Engineer: The target is a DUF2283 domain-containing protein, with this sequence: MNMRNLSRSTVLETVTRPYSVIDGKYGRRIAQKVYGDHLVRVAFEEHEDHLLIVTAYPSKPKAVSGGVQMMIKYFKDIDILNIELHEGEFGYSEEIAEGVIFDISQEGEILSIEVLDVAKKFRKPAVERVFEKYVARAPQTMV

The starting minibinder is: QKEEEEWKQNAAKLYLVAKILLELGNGGKMSESLQKKFNELKDAAESGTPPSDEEMQKKFADFIKELFKQ

The predicted pose of the binder on its target:
Amino acid sequence: MNMRNLSRSTVLETVTRPYSVIDGKYGRRIAQKVYGDHLVRVAFEEHEDHLLIVTAYPSKPKAVSGGVQMMIKYFKDIDILNIELHEGEFGYSEEIAEGVIFDISQEGEILSIEVLDVAKKFRKPAVERVFEKYVARAPQTMV
Amino acid sequence: QKEEEEWKQNAAKLYLVAKILLELGNGGKMSESLQKKFNELKDAAESGTPPSDEEMQKKFADFIKELFKQ
């Protein structure tokens, strides 16, 4: 189970008492719960006799003061790509494809995109090449 | 107008994200249907009359669905 700086109780709270659950028509369900200025997301699979926690992580819908900047982050330890597009007040999240989550503002704008299981979806050399090309180059684009 | 400039900037961002994800997913190779959706994003982002944010987001979402369908 991949947990990034999250307590076990936080993960359990998110799964058992979520603010919302993104439906699992893509073979996974994603429970999420608001904790202050961020969300906690827990991707899990429902099996006949247990729940399998696939990954759990904090996710921050973008609220960036001072501008409209794109930021691309790859969280190597939990294999998640985060693309922050726009600032705004968080409204809801939608999984639009397997492991691809849009965070949508109350005004309907895409705030961020999270891609889970990047290494499974993409070949590892392509990931490294893309990050060399797009992330290390710009001072305002962070890894 | 200022609103159109913001739409142009948003369209350019979504098109850039689409290019990044396409390169990650297929090394740039595309089926005919994915190519059509990608070209819609490119044409919209490069248009002198940019689409609204809502229209651009719909095109982008359709591209993402097609990209990960494969």

Analyst: All structures and outcomes here are computed predictions, with no lab measurement behind them.

Engineer: Binder E23, in helix 1, forms salt bridges with target R129 and K133. Q57, in helix 3, hydrogen-bonds to the target backbone at G108 and I110. Do E23N and Q57W push predicted affinity up or down?

Analyst: Far down, with no reliable pose. Losing the charge pairing, the backbone bonds, or both could explain it.

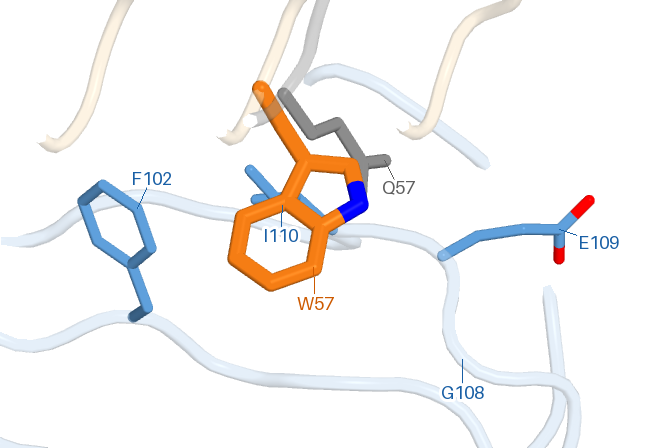
Q57W near target G108, E109 and I110, with the old side chain gray, the new one orange and target residues blue. Dashes in these pictures mark polar contacts in a single prediction; some don't hold up in repeat predictions, and the text doesn't count them.

Engineer: Binder L14 grazes target L85, D53 sits near the like-charged E109, and F68 packs against A97, V100, K121 and F122. Does the L14F, D53I, F68L variant lose predicted affinity?

Analyst: Yes. F14 reaches target I110 and I53 removes the charge conflict, but L68 only skims the ring's former partners. That lost packing may outweigh the gains.

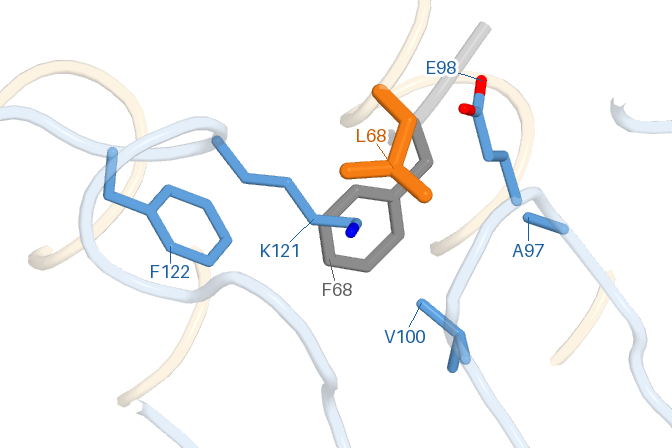
F68L beside target A97, V100, K121 and F122.

Engineer: Binder L24 nestles against target F122, V127 and V130, and I64 against I96. Do L24Y and I64V, with Q57I at the backbone-bonding position, bring stronger modelled binding?

Analyst: No, it weakens greatly. Y24 adds target V118 and I57 meets F102 and I110, but the backbone bonds vanish and V64 makes little contact. Added hydrophobic bulk apparently cannot compensate.

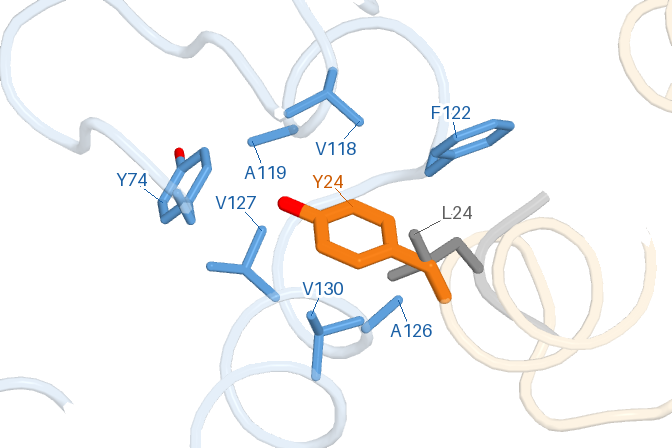
L24Y among target V118, F122, V127 and V130.

Engineer: Binder K13 hydrogen-bonds to target L85's backbone, L16 rests on M70, and E23 has its salt bridges. Are K13I, L16F and E23D deleterious to predicted binding?

Analyst: Yes, severely, and no dependable pose emerges. Isoleucine's side chain cannot donate lysine's hydrogen bond, though the blame could lie with any of the three.

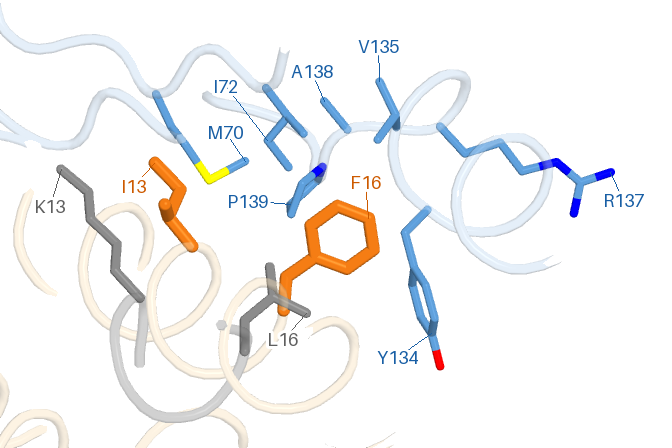
L16F and K13I near target M70, I72 and Y134.

Engineer: In helix 3, binder K65 brushes target I96, while F68 covers V100 and F122. Is computed binding lower or higher after K65F and F68K?

Analyst: Much lower, without a trustworthy pose. A charge probably suits F68's hydrophobic patch poorly, and a ring at 65 does not rescue it.

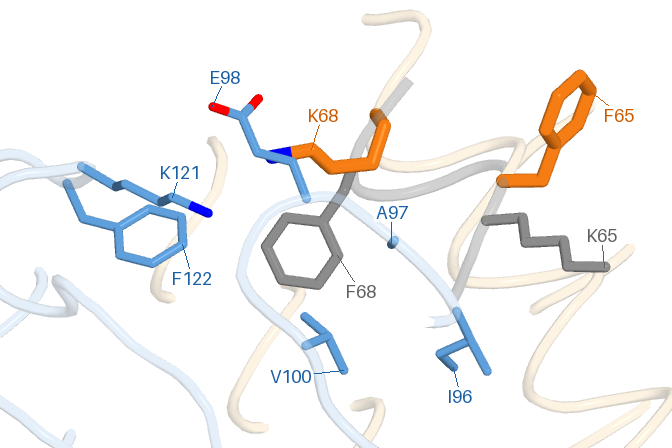
F68K and K65F near target I96, V100 and F122.

Engineer: Binder L16 touches target M70, while E23 and L24 both lean on the helix carrying V130. Is L16F, E23I, L24F a predicted improvement or regression?

Analyst: A large regression, with the placement uncertain. The rings may crowd the interface, and isoleucine cannot form salt bridges.

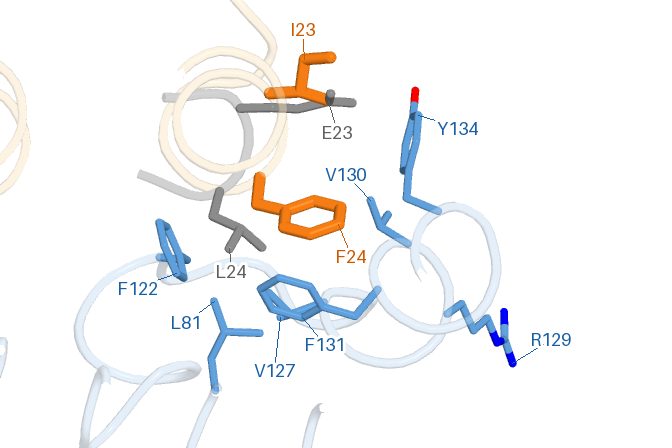
L24F and E23I near target F122, R129 and V130.

Engineer: Binder F60 lies on target F102, I110 and I113, and L24 on its hydrophobic cluster. Which way do L24E and F60L move predicted affinity?

Analyst: Sharply down, leaving no credible pose. Burying glutamate among target F122, V127 and V130 is a likely cost, although F60L is not tested alone.

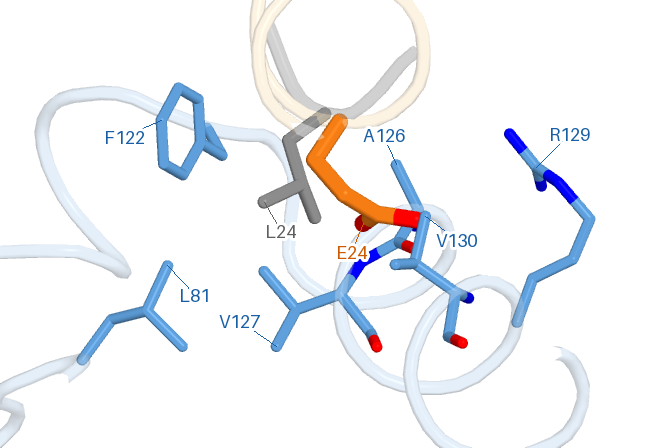
L24E near target F122, V127 and V130, with the variant laid onto the earlier design's pose.

Engineer: Back to binder E23, paired with target R129 and K133, and K65, at the edge of I96. Is affinity expected to fall with E23D and K65I?

Analyst: Yes, steeply. D23 makes neither salt bridge and only grazes target Y134, while I65 gains no grip on I96. The missing charge pairing may matter.

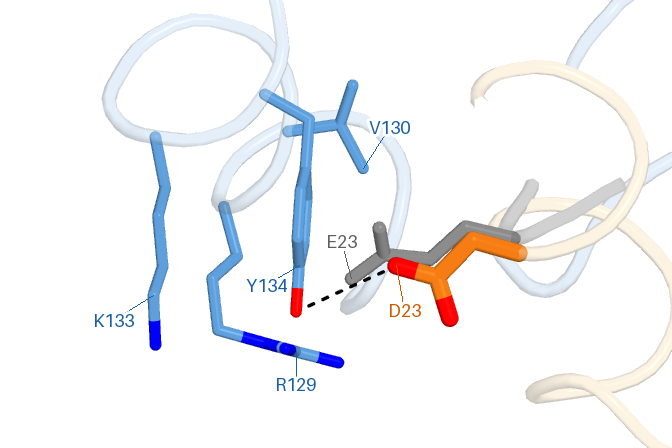
E23D near target R129, K133 and Y134.

Engineer: From those same starting contacts, do E23D and K65R give stronger predicted binding than the running best?

Analyst: Yes, and this becomes the running best. D23 pairs with target K133 and packs against V130, while R65 settles on I96. Only position 65 differs from the previous variant, so arginine is favored over isoleucine there, perhaps because its long chain reaches I96 while its charge stays exposed.

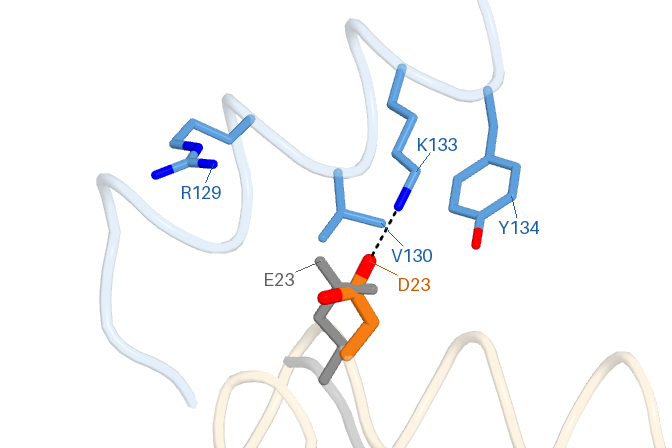
E23D near target V130 and K133.

Engineer: Binder N10 hydrogen-bonds to target H86, and L24 still meets F122, V127 and V130. Are N10E and L24A predicted to be deleterious?

Analyst: Yes, very. E10 keeps the H86 bond, but A24 retains only F122, and binder Q57 loses its backbone bonds. Underfilling that cluster may loosen the wider interface.

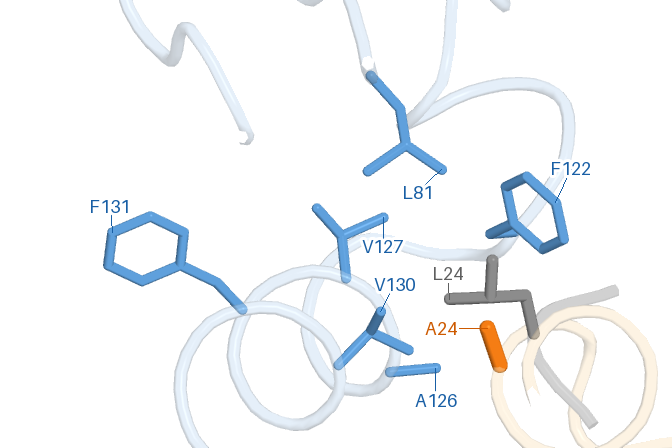
L24A near target F122, V127 and V130.

Engineer: Binder K8 has no lasting target contact, and F60 now touches F102 and I113. Is modelled binding lower or higher with K8R and F60A?

Analyst: Higher, so both carry forward. Neither new residue holds a steady contact, but binder V17 moves from target I83 to I113, and I20 picks up I83. Removing the ring may let the helices reseat, though the contacts don't clearly explain the gain.

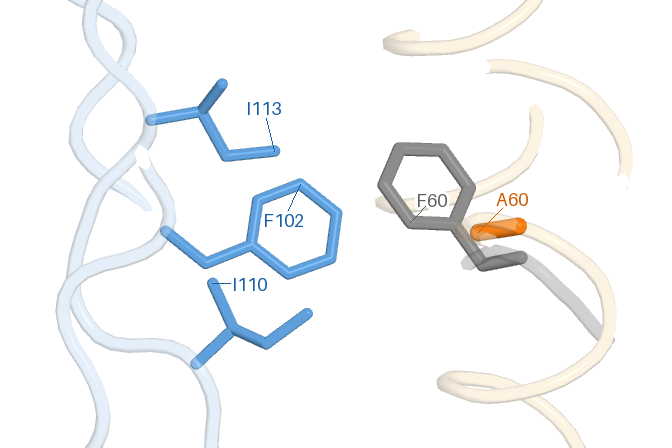
F60A near target F102, I110 and I113.

Engineer: Binder K13 now hydrogen-bonds to target L85 and H86, and I20 packs against I72, I83 and Y134. Do K13N and I20K make a predicted improvement or regression?

Analyst: A major regression, with no convincing pose. Asparagine probably lacks the reach, and lysine would bring charge into a hydrophobic site.

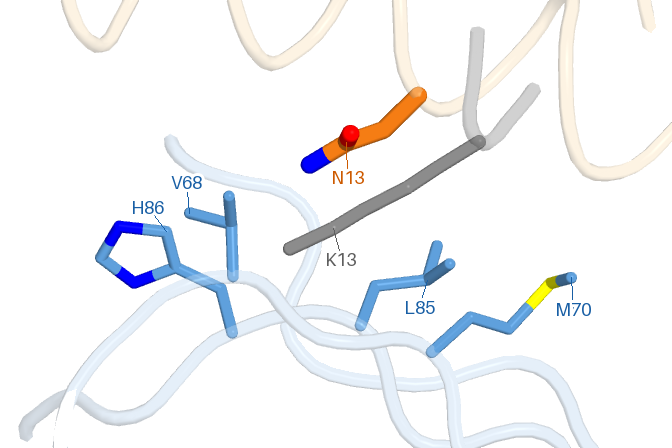
K13N near target V68, M70, L85 and H86.

Engineer: Binder Q9 has no regular partner, V17 touches target M70, L85 and I113, and D53 remains near E109. Do Q9D, V17T and D53M send expected affinity up or down?

Analyst: Up, giving a new running best. D9 brushes target H86, T17 makes only light contact, and M53 packs against E109. Repulsion between binder E6 and E109 also disappears. Relieving like charges plausibly helps, but no mutation is isolated.

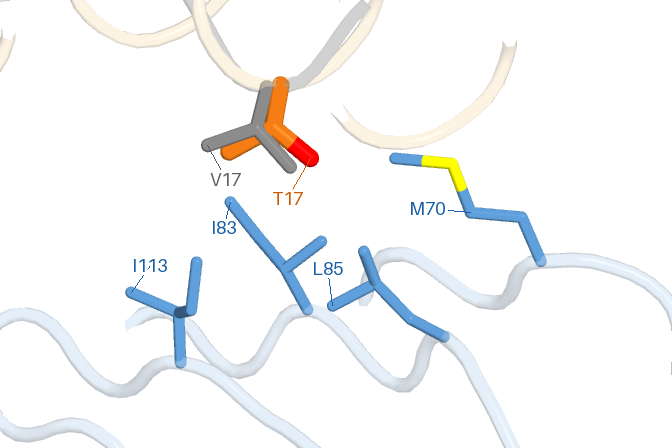
V17T among target M70, I83, L85 and I113.

Engineer: Binder D23 now bonds to target K133 and Y134, M53 rests on E109, and F68 on V100 and F122. Does the D23L, M53H, F68Y variant lose computed affinity?

Analyst: Yes. H53 keeps E109 and Y68 adds K121, but L23 merely packs against Y134. Giving up the salt bridge and hydrogen bond is a likely cost.

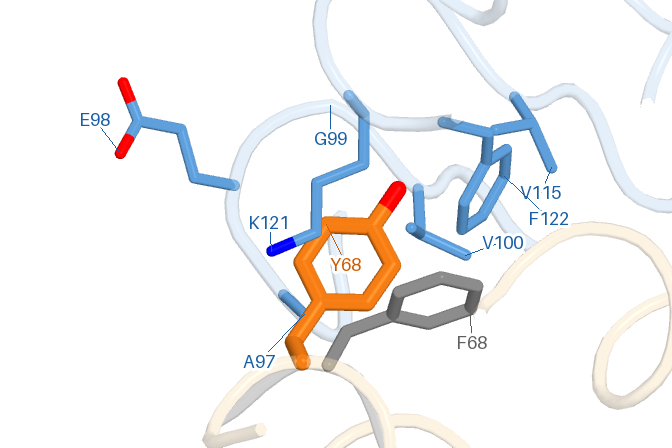
F68Y beside target V100, K121 and F122.

Engineer: Binder N26, in a loop, has no steady partner, while I64 touches target I96 and F102. Do N26G and I64V strengthen predicted binding?

Analyst: No, it weakens. G26 skims target R129 and V64 adds V100, but binder A61 loses F102. The contacts give no clear cause, though glycine may loosen the loop.

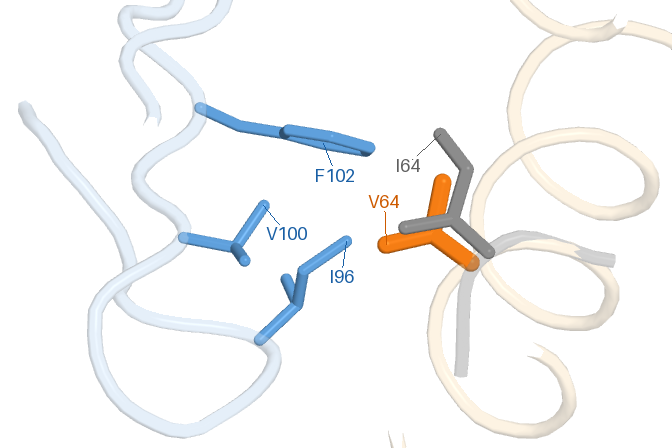
I64V near target I96, V100 and F102.

Engineer: Binder I20 touches target I72 and Y134, D23 holds K133, and Q57 bonds to the G108 and I110 backbone. Are I20L, D23E and Q57K deleterious to modelled binding?

Analyst: Yes, strongly, and the pose shifts. L20 keeps its partners, E23 misses K133, and K57 trades the backbone bonds for target Y92 and E94. That new pairing may pull the binder out of position.

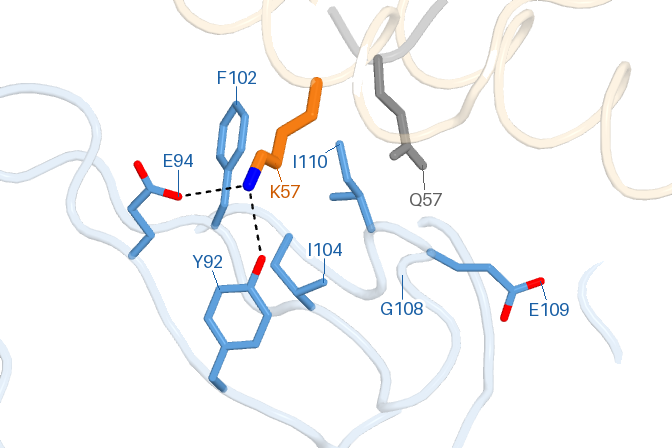
Q57K near target Y92, E94, G108 and I110.

Engineer: Binder D9 grazes target H86, loop residue G27 grazes R123, and A61 sits on F102. Is predicted binding lower or higher after D9P, G27A and A61E?

Analyst: Far lower. A27 packs against R123, but P9 loses contact and E61 approaches the negative target E94. Charge repulsion and proline's disruption of helix 1 are both plausible causes.

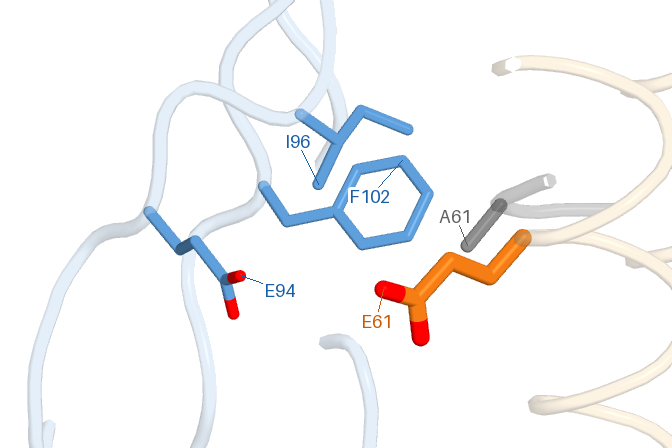
A61E near target E94, I96 and F102.

Engineer: Binder I20 meets target I72 and Y134, and G25 just reaches F122. Is I20V with G25A a predicted improvement or regression?

Analyst: Neither; it performs on par, and the running best stays. V20 gives up I72 while A25 packs against F122, so the effects may cancel.

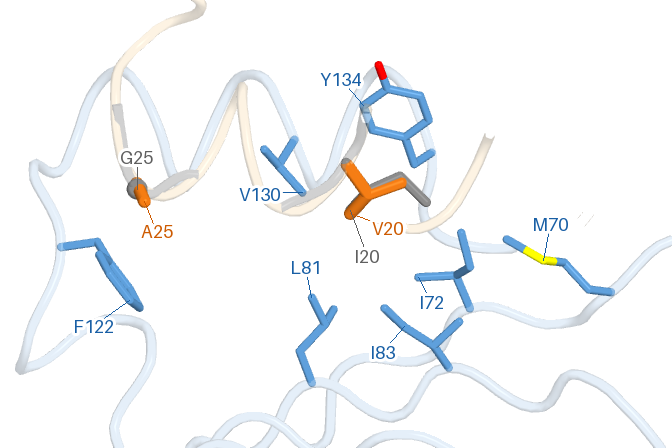
I20V and G25A near target I72, F122 and Y134.

Engineer: Which design is best overall, and what does this target want?

Analyst: The best carries K8R, Q9D, V17T, E23D, D53M, F60A and K65R. It is predicted to bind far better than the start, with a confident interface: QKEEEEWRDNAAKLYLTAKILLDLGNGGKMSESLQKKFNELKDAAESGTPPSMEEMQKKAADFIRELFKQ

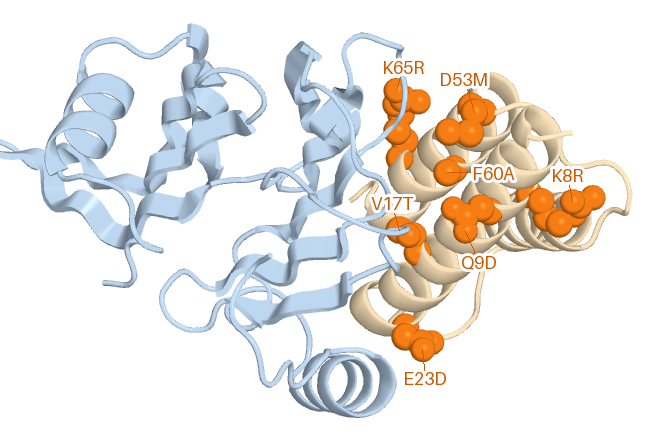
The final complex, with the target pale blue, the binder pale orange and side chains that differ from the start as orange spheres.

Analyst: The predictions favor hydrophobic packing framed by well-placed polar bonds, although grouped mutations leave individual contributions uncertain. On binder helix 1, they favor aliphatic residues: L16 on target M70 and Y134, I20 on I72 and Y134, and L24 among V118, F122, V127 and V130. Binder N10 bonds to target H86, the long K13 reaches the V68 and L85 backbone, and an acid at 23 pairs with K133.

On binder helix 3, they favor neutral M53 beside target E109, Q57 for the G108 and I110 backbone, small A61 on F102, I64 on I96 and F102, and aromatic F68 on V100 and F122. Position 60 needs no ring, and 65 does better with arginine than isoleucine.

They argue against charges at binder positions 20, 24 and 68, shrinking or enlarging L24, losing the hydrogen bonds of K13 and Q57, proline within helix 1, and acids facing target E94 or E109.